# Changing a nanobody against ribosomal RNA large subunit methyltransferase H

The target was ribosomal RNA large subunit methyltransferase H from Pseudomonadota: MKITIINIANKMPSWVEDGCNEYLKRINRGKYSCQILEIKCDKNNKRSALENMELEAKKIELAIPHGSFVIALDERGKSLDSIKFAHLLEKTTLDTPQICFIIGGADGIHPSLRAKAHLNISLSAFVFPHALVRVIILEQVYRAISILENHPYHRE

The starting nanobody, numbered sequentially along its chain: QVQLVESGGGSVQAGGSLRLSCAASGVAPRIVLMGWFRQAPGKQREFVAAIFLRLGLPYYADSVKGRFTITRDNAKNTMYLQMDSLKPEDTAVYYCNALAFDRDGKMPVYWGQGTQVTVSS

This is the structural model for those sequences.
């Protein structure tokens, strides 16, 4: 099972990067692999928010690994729980060996890309700064793997 | 249900220090992330600091970086915010929150009731 997180962001503090690496080390054991792909924001302030989102969507679409089950993170999406997410990982491993999460930029994810995603999910975590969303997703991925492997992490 | 109880607010002179505490109580939900937010009169609530409890990873807003330190005591389910070199612009109601898992695996966010911090010139 290969997991890719595509994130639209500017430069992040090194300690956020360290947090991501701690979870990546835990995930990248056994039959799972996970990577984060950072796509820089287009900094042209002469464009509308929708135009910026469209350009970002094109970059994201090119970065999505072929044959991926695509999950978009969007405030309008469905609430996802850890048990249902663990079952999604298990089922997807059988049918499609790749999952791709999309974290949009400051303006969100273009509607055309949201419509093409296989699942749109919302996290209550959006109250926190955008920089932390990737760490929260990595924690969720590791927790779901821990559920499937009956690892003590998910019980604490 | 997670219940959050803040303490440690008060009044100090500019340049002074305060230490806020946020104690989490409740059965079953596991806390992933705890944070501090603040709201000055007439302004929107803004992020101050957060900490991932399991790994102890802190994150700070630029406006408080280097002056505030967030820590945790997992044995007590308590988060602390040490606030040094306080400025009048730090005056606000400070809220703690927690991102947790409930028994159903959902990730609700719980909020405290807030504690007042007042910094005089």
């Amino acid at each position: 099972m290969k997991i890719t997180i595509i994130n639209i962001a500017n430069k992040m503090p090194s300690w956020v990067e360290d947090g991501c690496n701690e979870y990546l080390k835990r995930i990248n054991r056994g039959k799972y692999s996970c990577q984060i792909l950072e796509i820089k924001c287009d900094k042209n302030n002469k464009r509308s928010a929708l135009e910026n989102m469209e350009l970002e969507a094109k970059k994201i679409e090119l970065a999505i690994p072929h044959g991926s089950f695509v999950i978009a993170l969007d405030e309008r999406g469905k609430s996802l729980d850890s048990i249902k997410f663990a079952h999604l990982l298990e089922k997807t491993t059988l049918d499609t060996p790749q999952i791709c999460f999309i974290i949009g930029g400051a303006d969100g994810i273009h509607p055309s890309l949201r419509a093409k995603a296989h699942l749109n999910i919302s996290l209550s975590a959006f109250v926190f700064p955008h920089a932390l969303v990737r760490v929260i997703i990595l924690e969720q991925v590791y927790r779901a793997i821990s559920i499937l492997e009956n690892h003590p992490y998910h019980r604490e | 249900q997670v219940q959050l109880v803040e303490s440690g607010g008060g009044s100090v002179q500019a340049g002074g220090s305060l230490r806020l505490s946020c104690a989490a109580s409740g059965v079953a939900p596991r806390i992933v992330l705890m944070g501090w937010f603040r709201q000055a009169p007439g302004k929107q609530r803004e992020f101050v600091a957060a900490i991932f409890l399991r790994l102890g990873l802190p994150y700070y807003a630029d406006s408080v970086k280097g002056r505030f330190t967030i820590t945790r005591d997992n044995a007590k389910n308590t988060m602390y915010l040490q606030m040094d070199s306080l400025k009048p612009e730090d005056t606000a109601v400070y809220y703690c929150n927690a991102l947790a898992f409930d028994r159903d695996g959902k990730m609700p966010v719980y909020w405290g009731q807030g504690t007042q911090v007042t910094v005089s010139s």

All structures and binding effects here were predicted by computer, not measured in a laboratory.

## Leu55 to Gly

Changing the nanobody's Leu55 to Gly, in CDR2, was predicted to be very harmful. Leucine had rested against the target's helical Tyr23 and Arg26, and with glycine the complex could not be modelled reliably. Losing that hydrophobic contact, and perhaps loosening the loop, may explain the drop.

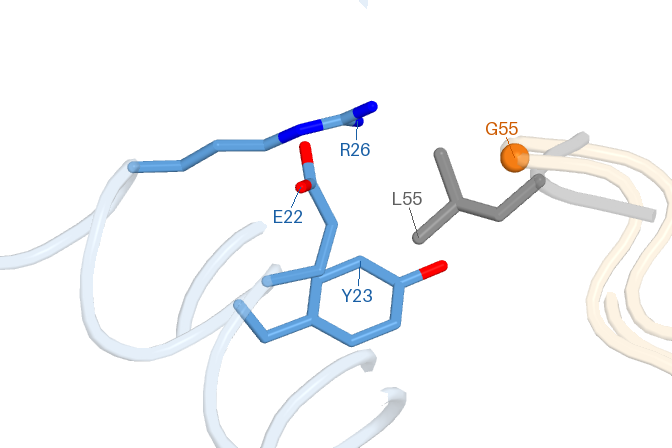
Leu55 to Gly near Glu22, Tyr23 and Arg26, with the old side chain in gray, the new residue in orange and the target in blue. Here and below, any dashes link polar atoms that lie close in one sampled model; a bond that most other predictions lack is treated as absent in the text.

## Pro58 to Thr

Pro58 to Thr, also in CDR2, appeared harmless but brought no gain. Both residues only grazed the target's Trp15, so there was probably little contact to lose. The starting design remained the parent sequence.

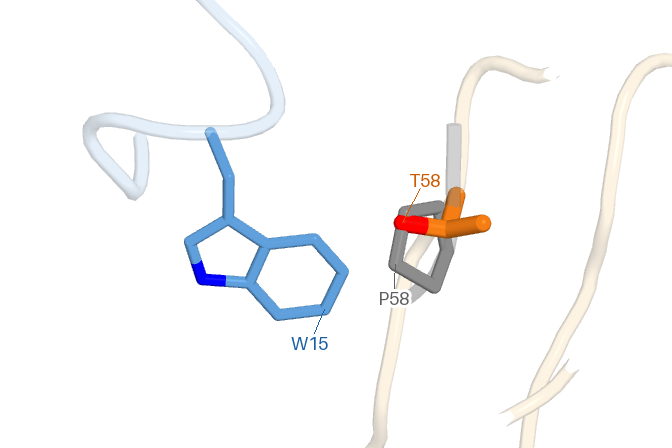
Pro58 to Thr beside the target's Trp15.

## Arg54 to Lys, Phe101 to Ile and Gly105 to Ala

This candidate combined Arg54 to Lys in CDR2 with Phe101 to Ile and Gly105 to Ala in CDR3, and it ranked about level with the parent sequence. Lysine kept arginine's hydrogen bond to the backbone of the target's Tyr153 but lost the salt bridge to Glu156. Isoleucine still met the target's Arg143, though no longer Ser82, while alanine settled against Asp81. Gains and losses may have cancelled, and none of the changes was kept.

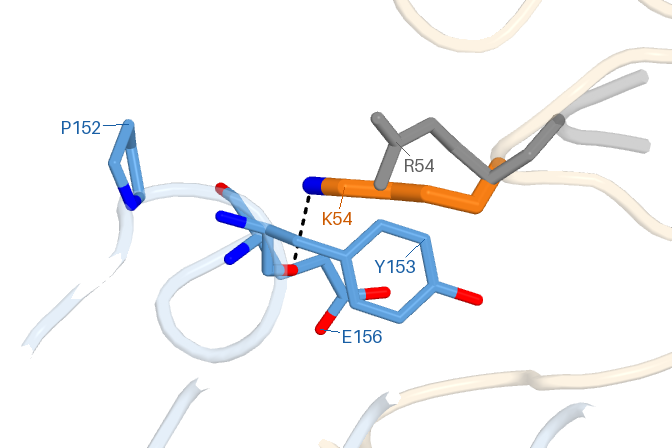
Arg54 to Lys with the target's Pro152, Tyr153 and Glu156.

## Pro58 to Gly

Pro58 to Gly left predicted binding essentially unchanged and was not adopted. Even the faint contact with the target's Trp15 faded. Together with the threonine result, this suggested that the proline ring contributed little.

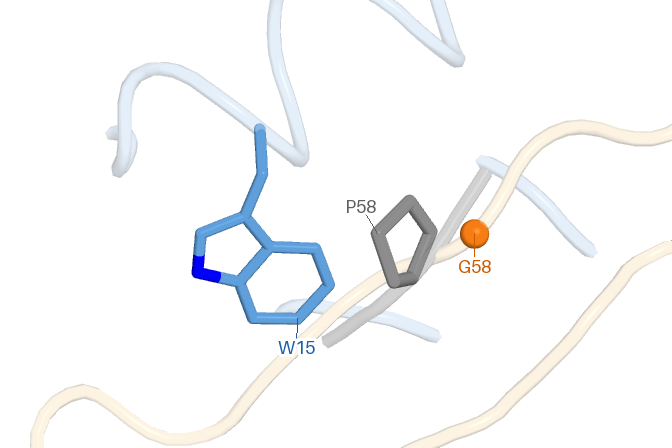
Pro58 to Gly next to the target's Trp15.

## Arg30 to Leu, Phe101 to His and Val109 to Leu

Arg30 to Leu in CDR1, together with Phe101 to His and Val109 to Leu in CDR3, gave a better predicted binder. Phe101 had lain against the target's Ser82 and Arg143. Histidine, a ring with polar nitrogens, formed hydrogen bonds to Glu139 and Arg143, which plausibly suited this charged stretch of helix.

Leu109 kept valine's contact with the target's Val127 and traded Ser124 for the more hydrophobic Phe128. Position 30 made only light contact before and after, although leucine removed a positive charge from the neighborhood of the target's Arg143 and Arg155. No single change could be credited, and all three entered the new parent sequence.

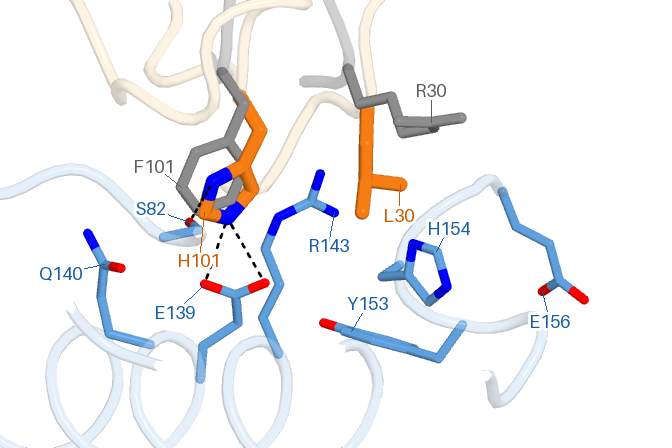
Phe101 to His and Arg30 to Leu among target residues including Ser82, Glu139, Gln140, Arg143 and Glu156.

## Tyr59 to Lys

With Tyr59 changed to Lys in CDR2, the candidate ranked lower and was dropped. Tyrosine had spanned the target's Trp15, Pro129 and Leu132, whereas lysine reached only Trp15. A slender, charged side chain was probably a poor substitute for a broad ring on this hydrophobic patch.

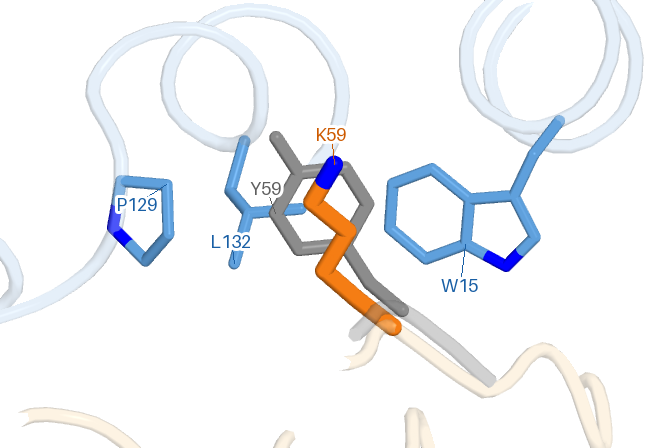
Tyr59 to Lys with the target's Trp15, Pro129 and Leu132.

## Leu30 to Trp, Leu33 to Phe and Pro58 to Tyr

Leu30 to Trp and Leu33 to Phe in CDR1, plus Pro58 to Tyr, made no clear difference by the score. Trp30 reached well beyond leucine, meeting the target's Glu139, Arg143 and Tyr153 and hydrogen bonding to the Glu156 backbone. Position 33 moved from the target's Phe128 and Ile136 to Trp15 and Leu132, while Tyr58 found no lasting partner.

The nanobody also shifted, pulling its framework residues Phe37 and Phe47 away from the target's Phe128. The larger rings seemed to exchange old contacts for new ones, and the parent sequence stayed.

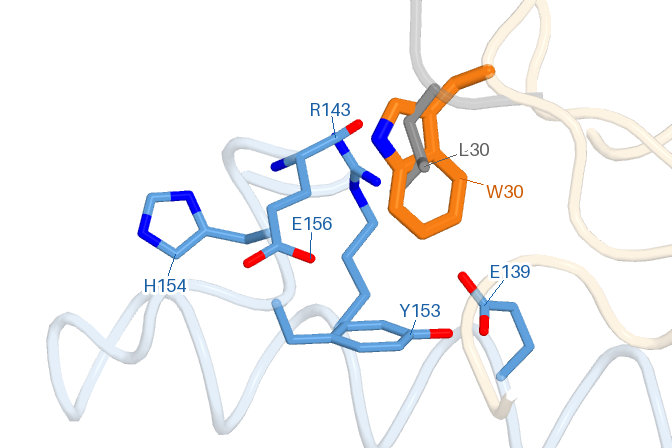
Leu30 to Trp with the target's Glu139, Arg143, Tyr153, His154 and Glu156.

## Leu33 to Val, Phe52 to Val and Leu109 to Trp

Leu33 to Val in CDR1, Phe52 to Val in CDR2 and Leu109 to Trp in CDR3 produced a far poorer predicted binder, with no dependable placement on the target. The original side chains had together covered the target's hydrophobic Val127, Phe128, Leu132, Val135 and Ile136. The valines may have left gaps, or tryptophan may have crowded the surface, but this rejected candidate could not separate those possibilities.

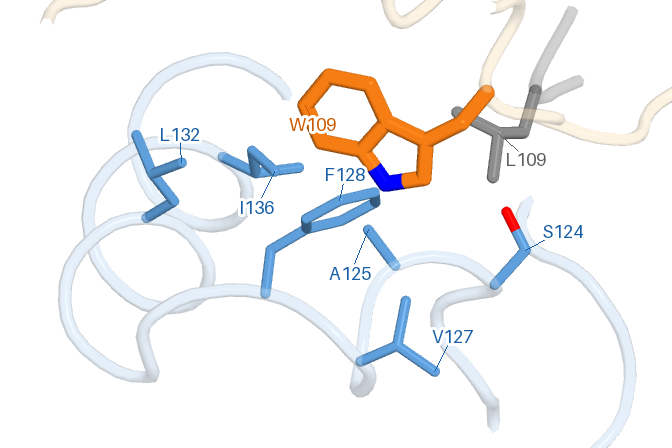
Leu109 to Trp with target residues including Ser124, Val127, Phe128 and Ile136.

## Leu30 to Ser

Leu30 to Ser ranked much the same as the parent sequence and was not kept. Leucine had only brushed the target's Arg143 and Glu156, while serine hydrogen bonded to Arg143 and the Glu156 backbone. Such bonds at the rim of an interface may do little more than replace bonds to water.

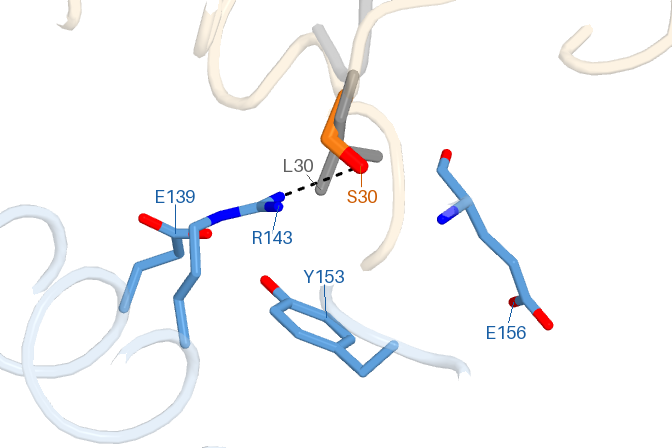
Leu30 to Ser with the target's Glu139, Arg143, Tyr153 and Glu156.

## Pro108 to Asp

Changing Pro108 to Asp in CDR3 was predicted to boost binding. Its own contacts did not explain why, since both residues merely skimmed the target's Ser124. Next door, however, the nanobody's Met107 gained a backbone-to-backbone hydrogen bond with the target's Leu80. His101 also came against the target's Ser82 and bonded to Gln140 in place of Glu139.

Proline restricts the backbone, so replacing it may have let the loop settle into a better fit. Asp108 joined the parent sequence.

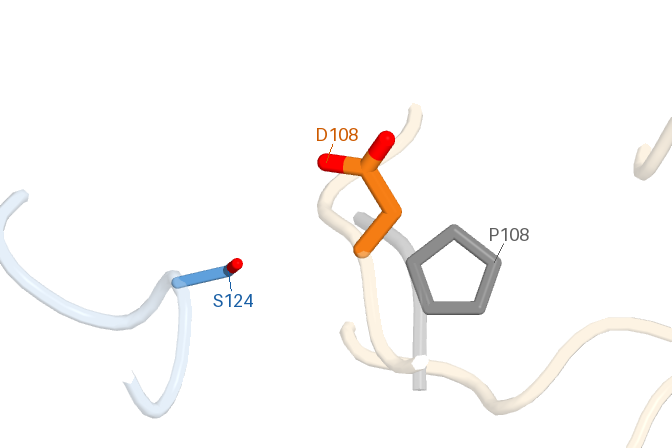
Pro108 to Asp beside the target's Ser124.

## Leu99 to Gly

The candidate with Leu99 changed to Gly, in CDR3, ranked far lower and was discarded. Leucine had sat against the target's Ser124 and Ile136, and glycine held no stable contact. Further along the loop, Met107 lost its hold on the target's Leu80, including the backbone bond. Leu99 probably both filled space at the interface and braced CDR3.

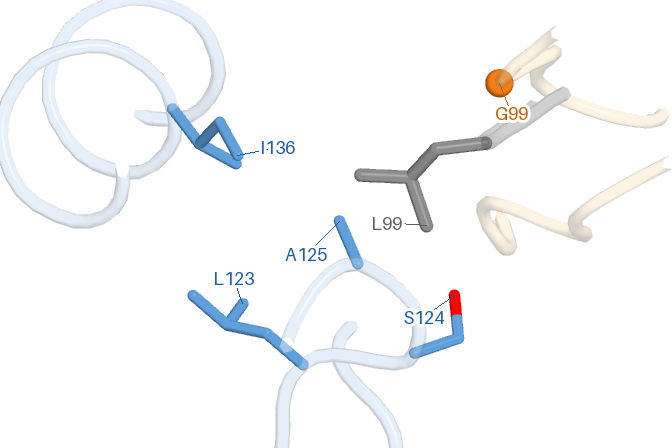
Leu99 to Gly with the target's Leu123, Ser124, Ala125 and Ile136.

## Met107 to Leu

Met107 to Leu, in CDR3, was superior by the score and was carried forward. Like methionine, leucine nestled against the target's Leu80, Leu123 and Gln140, and its backbone bonded to Leu80 and Ser124. In CDR2, Leu55 picked up a contact with the target's Gly19.

With the contacts at position 107 unchanged, the reason was uncertain. A branched, less flexible side chain may have fitted the same site with less loss of freedom.

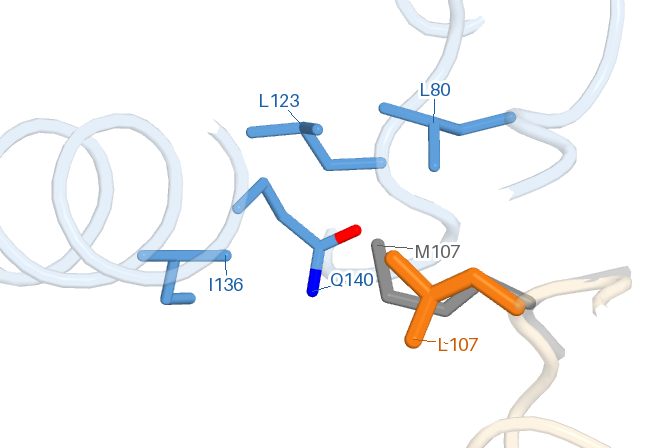
Met107 to Leu with the target's Leu80, Leu123, Ile136 and Gln140.

## Phe52 to Tyr

Phe52 to Tyr, in CDR2, was predicted to diminish binding sharply and was rejected. Phenylalanine had been lodged among the target's Trp15, Leu132, Val135 and Ile136, but tyrosine kept no consistent contact. The nanobody's Leu107 also lost its links to the target's Leu123 and Ser124. The added hydroxyl probably found neither room nor a bonding partner in these nonpolar surroundings.

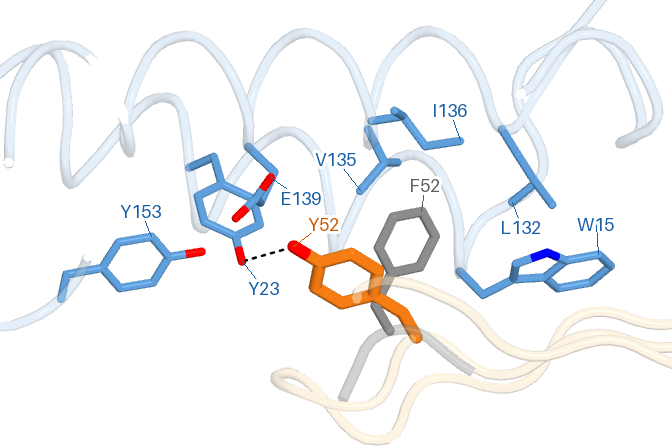
Phe52 to Tyr among target residues including Trp15, Leu132, Val135 and Ile136.

## Leu55 to Phe

Leu55 to Phe gave a poorer predicted binder, so leucine stayed. The ring kept the contacts with the target's Glu22 and Tyr23 and reached Arg26 and Tyr153, but left Gly19. Beside it, the nanobody's Arg54 swapped a hydrogen bond to the backbone of the target's Glu156 for a salt bridge. Taken with the glycine result, this suggested that a medium-sized hydrophobic side chain fitted the helix best.

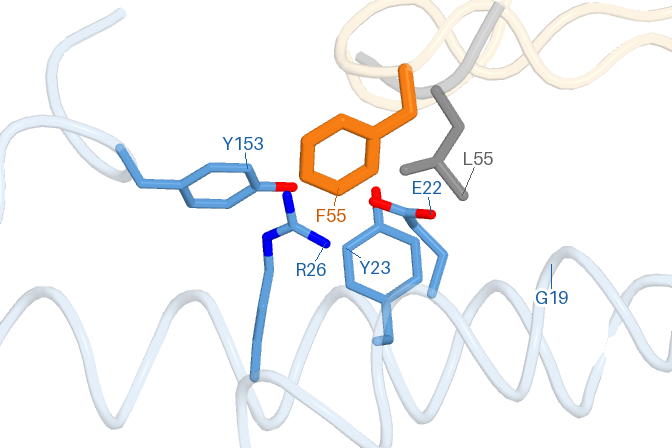
Leu55 to Phe with the target's Gly19, Glu22, Tyr23, Arg26 and Tyr153.

## Tyr59 to Thr

Tyr59 to Thr was far inferior by the score and was set aside. Of tyrosine's target partners, Pro13, Trp15, Pro129 and Leu132, threonine retained only Trp15. Other CDR2 contacts went too, including that of Phe52 with the target's Ile136. As with lysine, the likely problem was the missing ring, which seemed to bridge the patch and help seat the loop.

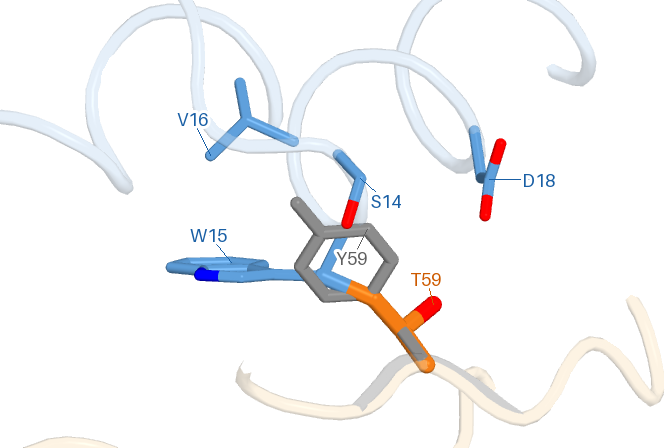
Tyr59 to Thr near the target's Ser14, Trp15, Val16 and Asp18, with the old binder laid onto the new pose.

## Leu55 to Phe, Pro58 to Thr and Gly105 to Asn

Combining Leu55 to Phe and Pro58 to Thr in CDR2 with Gly105 to Asn in CDR3 was predicted to be very harmful, and the parent sequence stood. Phe55 again left the target's Gly19, and Thr58 lost proline's slight touch on Trp15. Asn105 met the target's Ile83 but kept only part of glycine's backbone hydrogen bonding to Ser82, while Leu107 lost its bond to the target's Ser124.

Phe55 alone had cost less, and Thr58 had been neutral in the starting design. Asparagine may therefore have disturbed CDR3, though it was never tested alone.

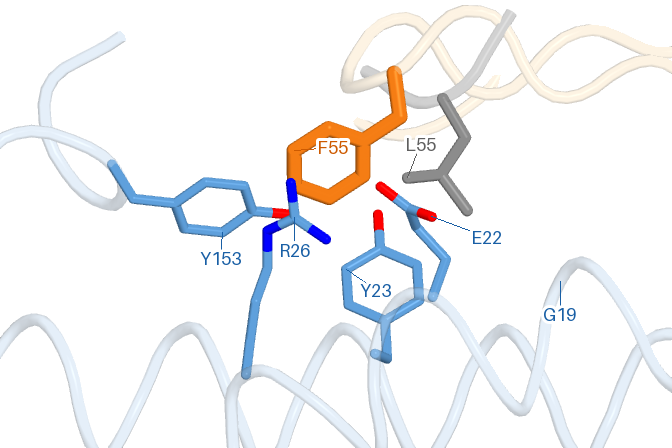
Leu55 to Phe in the combined candidate, with the target's Gly19, Glu22, Tyr23, Arg26 and Tyr153.

## The final nanobody

The best design carried Arg30 to Leu, Phe101 to His, Met107 to Leu, Pro108 to Asp and Val109 to Leu. It ranked far higher than the starting nanobody, and its interface was predicted with confidence.

Its sequence was: QVQLVESGGGSVQAGGSLRLSCAASGVAPLIVLMGWFRQAPGKQREFVAAIFLRLGLPYYADSVKGRFTITRDNAKNTMYLQMDSLKPEDTAVYYCNALAHDRDGKLDLYWGQGTQVTVSS

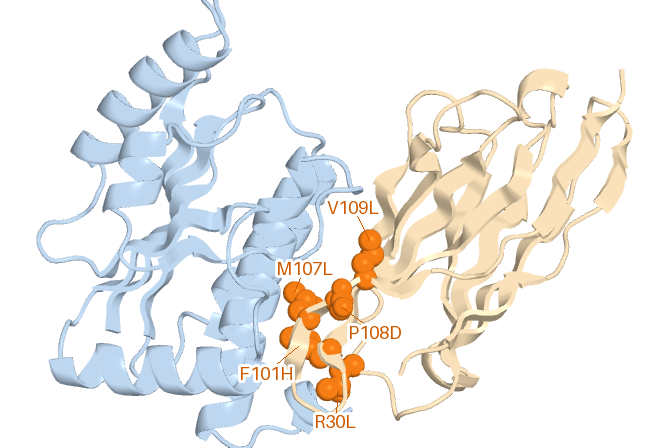
The final complex, with the target in pale blue, the nanobody in pale orange and the changed side chains as orange spheres.

## What this target wants from a binder

The predictions favored close hydrophobic coverage of the target's Trp15 and the nonpolar residues from Val127 to Ile136. On the nanobody, that meant phenylalanine at 52, tyrosine at 59 and leucine at 99, with another leucine at 55 against the target's Gly19, Glu22 and Tyr23. Leu33, Leu109 and the framework's Phe37 and Phe47 gathered around the target's Phe128, though their separate contributions were not tested.

In CDR3, the predictions favored leucine at 107 and aspartate over proline at 108, with the backbone at 105 and 107 bonding to the target's Leu80, Ser82 and Ser124. His101 supplied a polar ring for the target's Gln140 and Arg143, although it arrived only as part of a group. Positions 30 and 58 appeared tolerant.

The changes to avoid, by these predictions, were glycine at 55 or 99, a bulky ring at 55, a hydroxyl on the ring at 52 and loss of the ring at 59. Extra contacts at the rim brought no clear predicted gain, so preserving the hydrophobic core and the fit of CDR3 appeared to matter more.